# Designing a minibinder against adenine methyltransferase

Target, adenine methyltransferase: MELSSRLDMDFQDYKIANTTSDDYYTPPFIFEALGLTFDLDVCAPVGGVPWLPAKRSLSMIDNGLITEWQGLIWMNPPYSNPLPWVRKFVKHNNGVAFVPTSSGKWMLELWQSKCLWLAAPPVRFYTADLVPAKGMMPLRCWLVGAGKVGIQALKQSNLGKVR

Starting binder: QDDDNEAEFARAWQRLSDAVFGALDEAAGDKEERDELMDVFWDAMDFFFEHPEDGELLAERVEEYAEEFEEIRRRNQ

Predicted starting complex, target first:
Amino acid sequence: MELSSRLDMDFQDYKIANTTSDDYYTPPFIFEALGLTFDLDVCAPVGGVPWLPAKRSLSMIDNGLITEWQGLIWMNPPYSNPLPWVRKFVKHNNGVAFVPTSSGKWMLELWQSKCLWLAAPPVRFYTADLVPAKGMMPLRCWLVGAGKVGIQALKQSNLGKVR
Amino acid sequence: QDDDNEAEFARAWQRLSDAVFGALDEAAGDKEERDELMDVFWDAMDFFFEHPEDGELLAERVEEYAEEFEEIRRRNQ
């Protein structure tokens, strides 16, 4: 099976379900490994993610691109259009992002910034029903640390090698 | 022209991603092997993102990276 064909099929499923902010939640072990409490989850589902350690969250209703970010942020952006989120993340420079492997130009911009990168282990996202999805996330994902706190959290996480 | 370059980049990128993540999955819990694979992949990502419009170069170099992933697998057995 060509990977392109697999990605198209699996990505369409995630795309229909509004990938990551309302329908797919980062699994708890990621946050347990990071050991952080975030000040703000900038792209959360309505009501937030129950296990995500953030003091506040912005949902689609709040529009995290327009709302000011303050403090240490967590960003799991919409994967359909990540570029404006990536630019704001880099400018804010204080947080951790969770993004897919991509050949898109947004990944180039993020790669060229002063962030630390960690290839996350394979994950099974949780659904809005708060249970693990039936399948693994078909795209390999990255944790990206910006600023002193985000960078150090990746370094101490033991999730993988950092760069 | 630009569409052709984007398609070539995407194919080479996919080939690279398949090779490294396949190797990482086979390395399983061997942290040292996984770290070696990731060092090569980091260099490959730098190369790809420094030459985004040169699909022929990327296609040639990706096969060299894939061979290096296999060599790492072989010597860590």
């Amino acid at each position: 099976m060509e990977l392109s064909s697999r990605l198209d099929m699996d990505f369409q499923d995630y795309k229909i379900a509004n990938t990551t902010s309302d329908d797919y939640y980062t699994p708890p072990f990621i946050f347990e490994a990071l050991g952080l409490t975030f000040d703000l989850d900038v792209c959360a589902p309505v009501g937030g993610v129950p296990w995500l350690p953030a003091k506040r969250s912005l949902s689609m209703i709040d529009n995290g691109l327009i709302t000011e970010w303050q403090g240490l942020i967590w960003m799991n952006p919409p994967y359909s259009n990540p570029l404006p989120w990536v630019r704001k993340f880099v400018k804010h420079n204080n947080g951790v992002a969770f993004v897919p492997t991509s050949s898109g130009k947004w990944m180039l911009e993020l790669w060229q910034s002063k962030c630390l990168w960690l290839a996350a282990p394979p994950v099974r996202f949780y659904t809005a029903d708060l249970v693990p999805a039936k399948g693994m996330m078909p795209l390999r994902c990255w944790l990206v640390g910006a600023g002193k706190v985000g960078i150090q959290a990746l370094k101490q996480s033991n999730l993988g090698k950092v760069r | 022209q630009d569409d052709d370059n984007e398609a070539e980049f995407a194919r080479a990128w996919q080939r690279l991603s398949d090779a490294v993540f396949g190797a990482l999955d086979e390395a399983a819990g061997d942290k040292e092997e996984r770290d070696e694979l990731m060092d090569v992949f980091w260099d490959a990502m730098d190369f790809f993102f420094e030459h985004p419009e040169d699909g022929e170069l990327l296609a040639e170099r990706v096969e060299e990276y894939a061979e290096e992933f296999e060599e790492i697998r072989r010597r860590n057995q």

None of these binders was made or tested, and all structures and binding effects are computed predictions.

## The middle of the binder's second helix

The first substitution was Trp42Phe. The binder's Trp42 lay against the target's Trp111, Trp117, Trp142 and Arg163. Basically, the change pushed predicted binding sharply upward, and it was kept. Phe42 gave up Trp117 in this model but added the target's Lys161 and Val162, suggesting that the smaller ring fitted this tryptophan-lined pocket more comfortably.

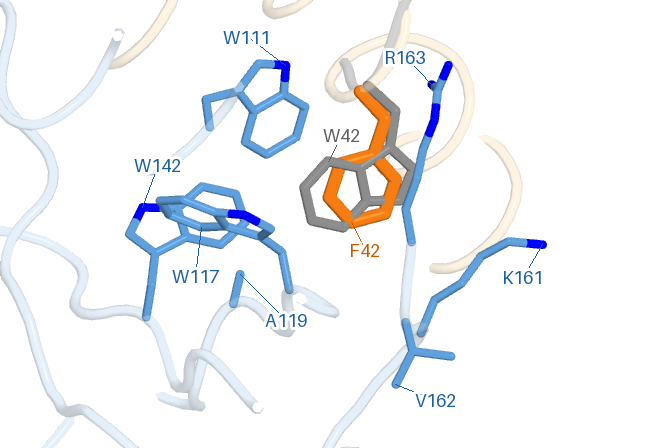
Trp42Phe beside the target's Trp111, Trp117 and Trp142, with the old side chain gray, the new one orange and target residues blue. In every panel, a dashed line is a polar contact in that particular model; the text follows the consensus of the predictions, so the two can differ.

Met45Phe + Asp46Lys altered two neighbors. Met45 touched the target's Trp111 and Trp142, while Asp46 hydrogen-bonded to Trp111 and formed a salt bridge with Arg163. Versus the best design so far, this variant was predicted to bind far more weakly. The binder shifted, taking Phe45 to the target's Ser103, Met107 and Leu108, and Lys46 to Leu108. Added bulk or a positive charge near Arg163 could have been responsible.

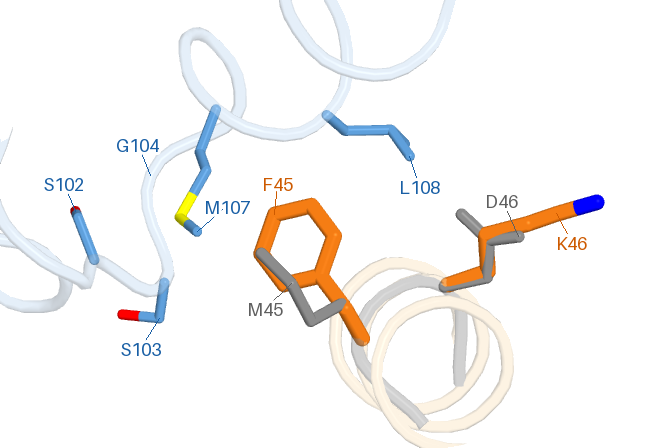
Met45Phe + Asp46Lys near the target's Ser103, Met107 and Leu108, with the old binder overlaid on the new pose.

Asp35Arg replaced an acid resting against the target's Lys161. The variant showed much poorer predicted binding. It could not be placed reliably on the target, perhaps because arginine and lysine repelled each other.

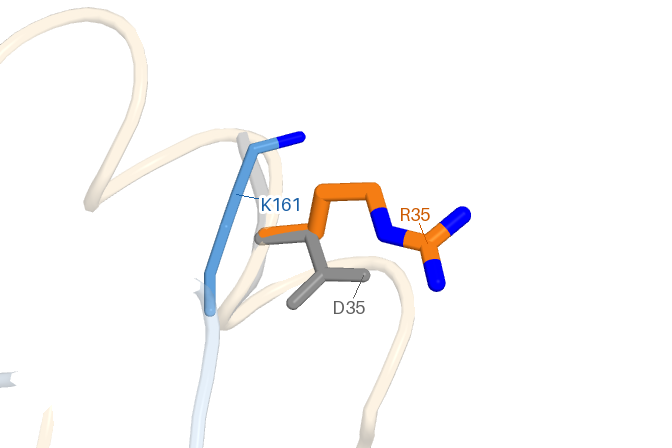
Asp35Arg and the target's Lys161, overlaid on the earlier pose.

Phe42Val exchanged the ring lying among the target's Trp111, Trp142 and Lys161 to Arg163 for a short, branched side chain. In essence, this drove predicted binding steeply downward. No dependable binding geometry emerged. Valine was probably too small to fill the pocket, and it also favors helices only weakly.

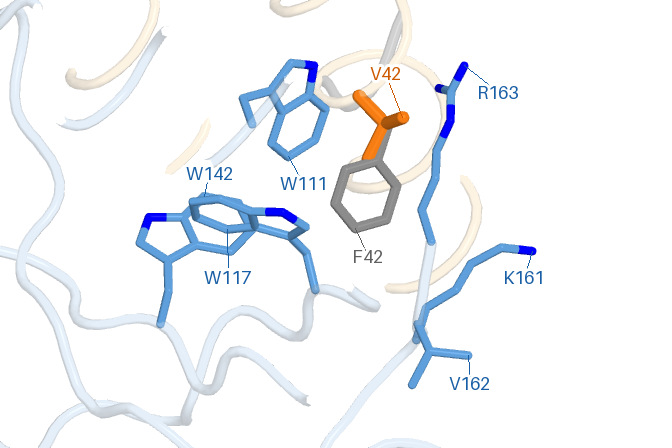
Phe42Val among the target's Trp111, Trp117 and Trp142, overlaid on the earlier pose.

## The second helix's far end and the adjoining loop

Pro52Glu changed a loop residue with no lasting target contact. Against the best design so far, the variant was predicted to bind about equally well, and it was not kept. Glu52 only grazed the target's Leu108, so it probably sat too far out to matter.

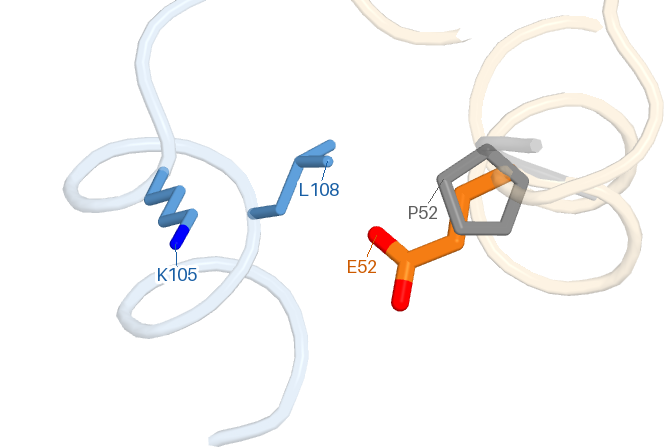
Pro52Glu near the target's Lys105 and Leu108.

Asp46Asn removed the charge from the binder residue that engaged the target's Trp111 and Arg163. The variant showed poorer predicted binding. Asn46 retained the hydrogen bond to Trp111 but lost its packing there and the salt bridge. Since the two side chains are nearly the same size, charge was the likely difference.

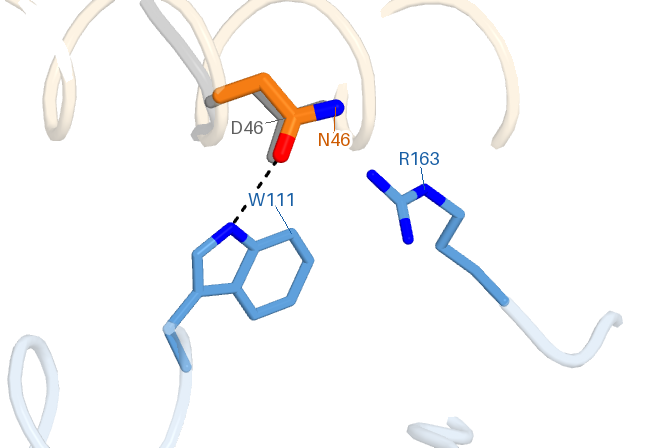
Asp46Asn beside the target's Trp111 and Arg163.

## Contacts across both helices

Phe21Leu + Phe49Tyr changed one ring on each helix. Phe21 touched the target's Thr101 and Arg140, and Phe49 covered Met107, Leu108 and Trp111. Basically, the pair sent predicted binding far downward. The binder's placement became uncertain. A hydroxyl might have suited the greasy patch under Phe49 poorly, but neither substitution was tried alone.

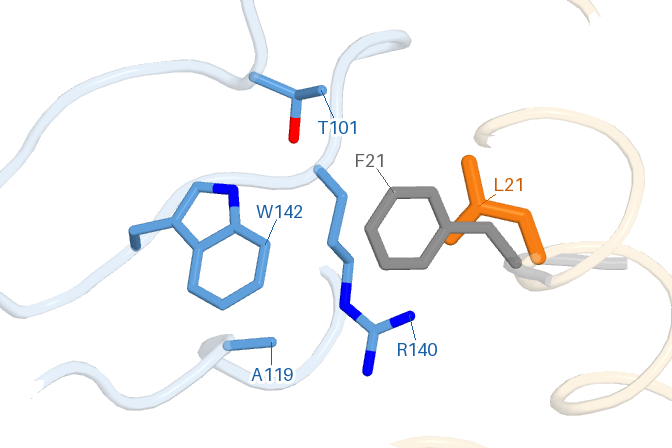
Phe21Leu near the target's Thr101 and Arg140, overlaid on the earlier pose.

Phe21Asn + Asp46Glu replaced the same ring beside the target's Arg140 and lengthened the acid at Trp111 and Arg163. Compared with the best design so far, this variant was predicted to be the stronger binder, and both substitutions were carried forward.

Asn21 hydrogen-bonded to Arg140. Glu46 lost the hydrogen bond to Trp111 but kept the packing and the salt bridge, again suggesting that charge mattered more. The binder's Asp39 also gained a salt bridge and a backbone hydrogen bond with Arg163, and its Glu6 reached the target's Lys105. The credit could not be divided between the substitutions.

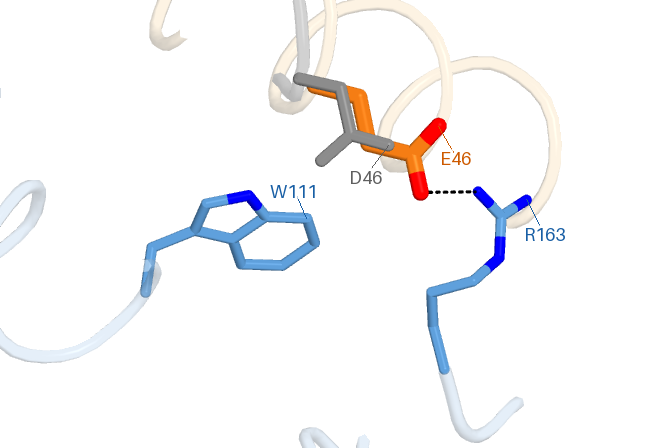
Asp46Glu beside the target's Trp111 and Arg163.

In Trp13Phe + Arg34Gln, the original tryptophan lay across the target's Thr101, Ser102, Ser103 and Met107, while the arginine brushed Ala120 and Pro121. The variant showed far poorer predicted binding. Phe13 no longer reached Met107, and Gln34 made no persistent contact. Salt bridges to the target's Lys105 and Arg163 also disappeared, from the binder's Glu6 and Asp39 respectively. Either shortened side chain might have loosened the interface.

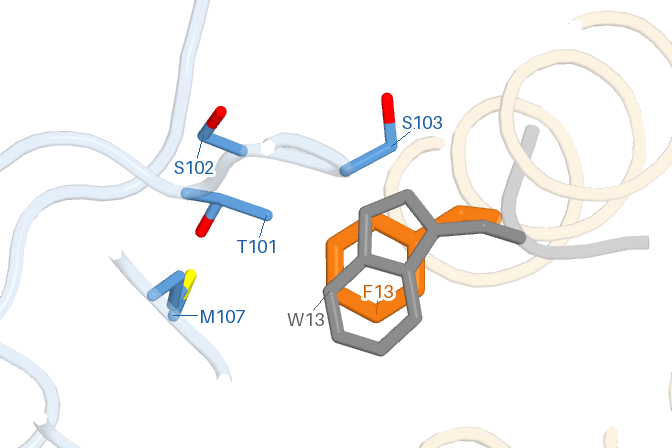
Trp13Phe against the target's Thr101, Ser102, Ser103 and Met107.

Next came Phe9Tyr + Asp35Met + Phe42Leu. Phe9 touched the target's Ser103, Asp35 hydrogen-bonded to the backbone of Lys161, and Phe42 occupied the tryptophan pocket, now also reaching Trp117 and Ala119. Together they pushed predicted binding sharply downward. The complex had no trustworthy arrangement. Losing the ring at 42 and the acid at 35 were both plausible causes, given the earlier single substitutions.

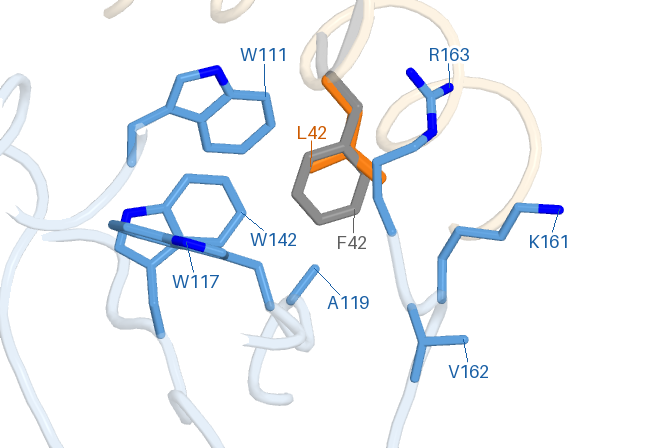
Phe42Leu among the target's Trp111, Trp117 and Trp142, overlaid on the earlier pose.

## Around the target's basic residues

Asn21His + Leu24Lys changed two binder residues at the target's Arg140, one hydrogen-bonded to it and the other just within reach. Versus the best design so far, the variant was expected to be a much weaker binder. Its position on the target was unresolved. Lys24 may have been repelled by Arg140, or histidine may have failed to replace the hydrogen bond.

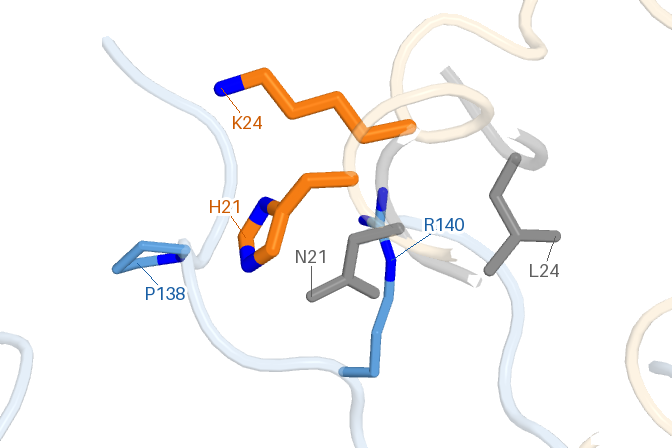
Asn21His + Leu24Lys near the target's Pro138 and Arg140, overlaid on the earlier pose.

Asp39Glu lengthened an acid that bridged the target's Lys161 and Arg163. The variant showed essentially unchanged predicted binding and was set aside. Glu39 kept both salt bridges but lost packing against Lys161 and the backbone hydrogen bond, while the binder's Arg34 gained a hydrogen bond to the backbone of the target's Ala119. Either acid apparently supplied the useful charge.

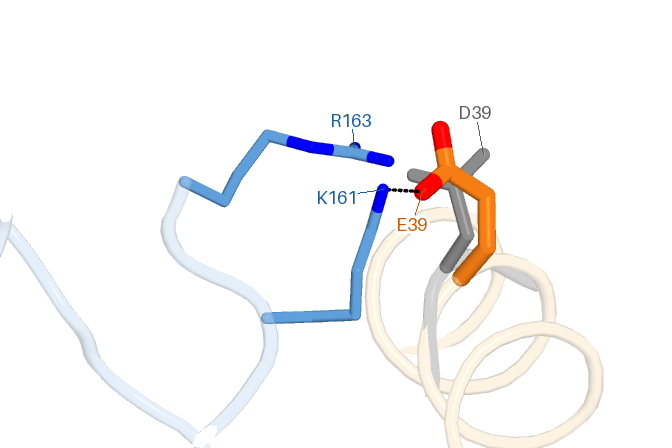
Asp39Glu with the target's Lys161 and Arg163.

Asn21Leu + Phe42Ser + Asp43Tyr replaced the hydrogen-bond partner of the target's Arg140, the ring in the pocket and an acid paired with Arg163. Basically, the combination drove predicted binding far downward. No credible docking was found. Each substitution removed the chemistry behind an existing contact, so any could have contributed.

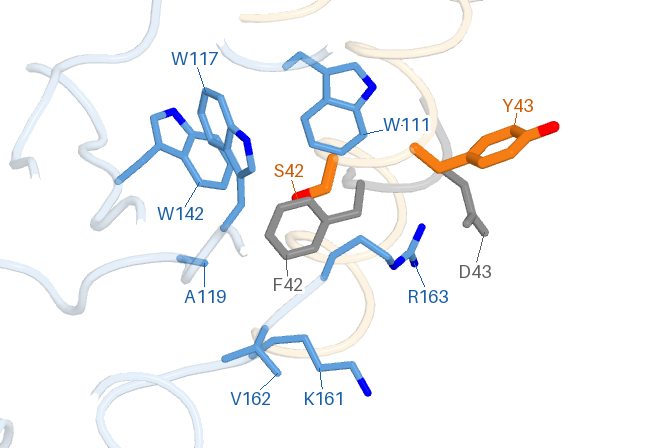
Phe42Ser + Asp43Tyr near the target's Trp111, Trp142 and Arg163, overlaid on the earlier pose.

Gly22Pro + Lys31Arg + Asp39Glu revisited the acid between the target's Lys161 and Arg163. Gly22 had no regular target contact, and Lys31 only skimmed Asn158. Against the best design so far, this variant was predicted to bind more strongly, and all three substitutions were kept.

Arg31 hydrogen-bonded to both the side chain and backbone of the target's Asn158 and rested against Gly160. Glu39 preserved the aspartate's contacts, Pro22 stayed clear of the target, and the binder's Glu6 lost its packing against Lys105. Because Asp39Glu alone had been neutral, arginine's longer reach and extra hydrogen-bond donors offered the likeliest explanation, although an effect of proline on the helix could not be excluded.

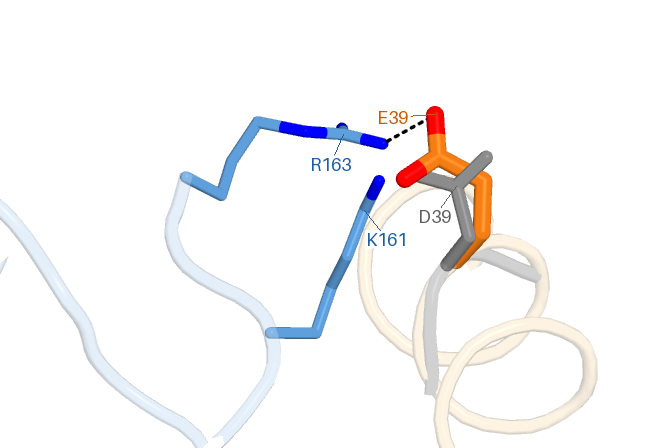
Asp39Glu between the target's Lys161 and Arg163.

## The pocket and its surroundings

Asp25Gln + Phe41Met changed an acid paired with the target's Arg140 and a ring lying against Trp142. The variant showed about the same predicted binding and was not adopted. Gln25 lost the salt bridge, Met41 only brushed Arg140 and Trp142, and the binder's Met45 left the target's Met107. The lost contacts did not explain the tie, unless they had contributed little.

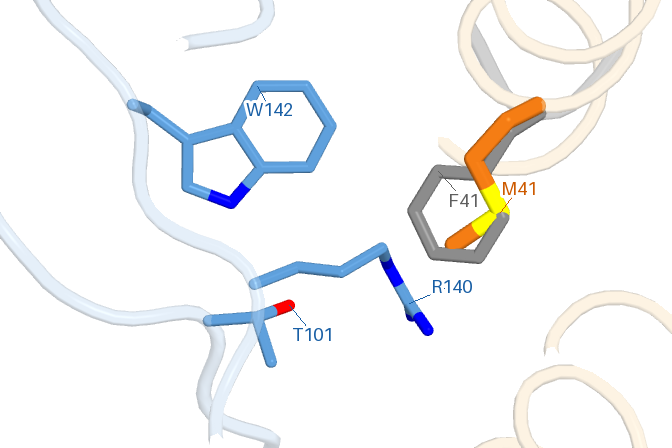
Phe41Met near the target's Thr101, Arg140 and Trp142.

Glu6Tyr + Asp18Glu + Phe42Trp returned tryptophan to the pocket and altered two binder acids, which formed salt bridges with the target's Lys105 and Arg6 respectively. Overall, this pushed predicted binding steeply downward. Both bridges vanished and the binder moved, with Trp42 leaving the target's Trp111 and reaching Leu118. That fitted the earlier preference for phenylalanine, though the lost bridges may also have counted.

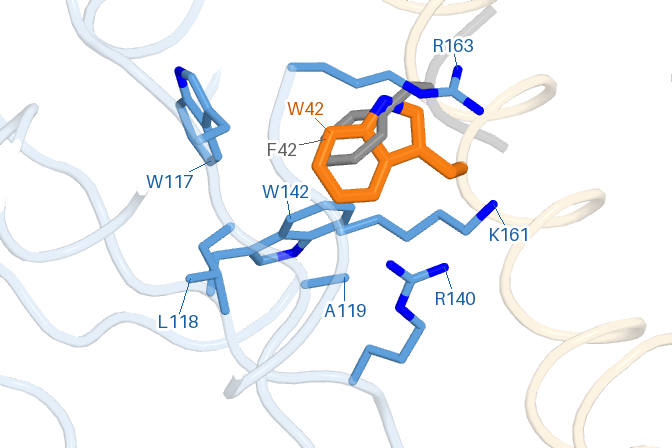
Phe42Trp among the target's Trp117, Leu118 and Trp142.

In Arg34Ile + Phe42Tyr + Glu46Trp, the original residues respectively touched the target's Pro122, filled the pocket, and engaged Trp111 and Arg163. Versus the best design so far, the variant was predicted to be far weaker. It settled into no reliable position. A buried hydroxyl, the missing acid or the loss of Arg34 could each have been costly.

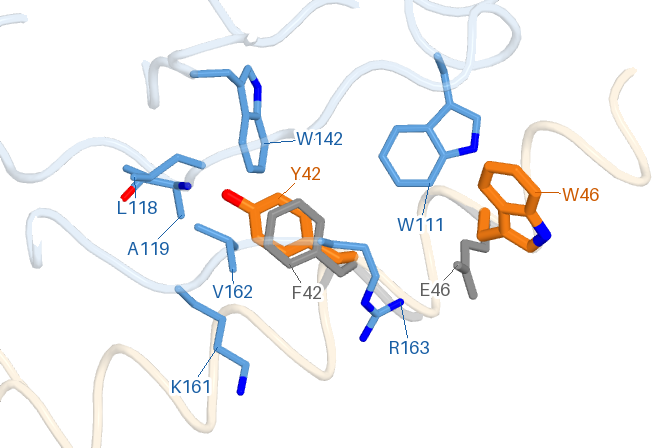
Phe42Tyr + Glu46Trp near the target's Trp111, Trp142 and Arg163, overlaid on the earlier pose.

Arg34Gln, on its own, replaced the binder arginine resting against the target's Pro122. The variant showed much poorer predicted binding. Gln34 had no sustained contact, and the binder's Arg31 slipped off the target's Gly160. These small losses hardly explained so large a drop, though Arg34 might have steadied this end of the helix. The result also meant that Trp13Phe could not be assumed to have caused the earlier loss when paired with Arg34Gln.

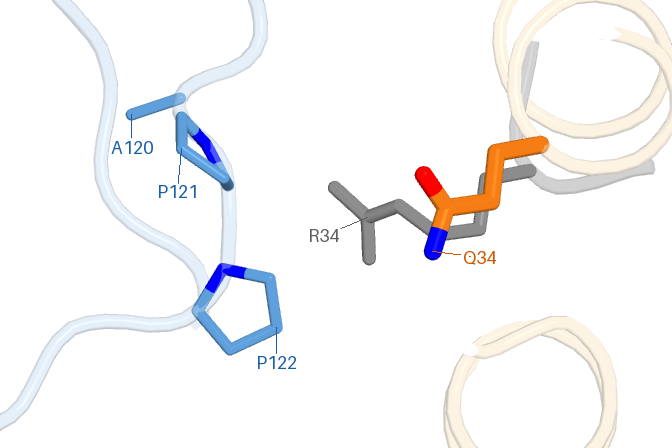
Arg34Gln near the target's Ala120, Pro121 and Pro122.

## What the target wants from a binder

The best design overall carried Phe21Asn + Gly22Pro + Lys31Arg + Asp39Glu + Trp42Phe + Asp46Glu. It was predicted to bind far better than the starting binder, with a confidently modelled interface.

Final binder: QDDDNEAEFARAWQRLSDAVNPALDEAAGDREERDELMEVFFDAMEFFFEHPEDGELLAERVEEYAEEFEEIRRRNQ

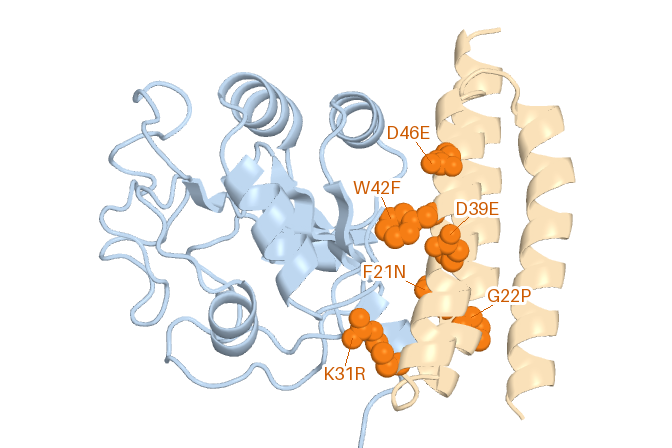
The final complex, with the target pale blue, the binder pale orange and side chains that differ from the start as orange spheres.

Above all, the predictions favored phenylalanine at binder position 42, among the target's Trp111, Trp117 and Trp142. The binder's Met38, Met45 and Phe49 extended this hydrophobic face, and Phe9 and Trp13 covered the region around the target's Ser103, although none of these five was tested alone.

Around that core, the predictions favored acids facing the target's Lys161 and Arg163: aspartate at binder position 35 and either acid at 39 and 46. They also favored keeping the binder's Arg34 and, on evidence from combined substitutions, Arg31 by the target's Asn158 and Asn21 by Arg140. Binder positions 25, 41 and 52 appeared more tolerant.

The predictions argued against smaller or bulkier side chains at binder position 42, a positive charge at 35, a neutral residue at 46 and glutamine at 34.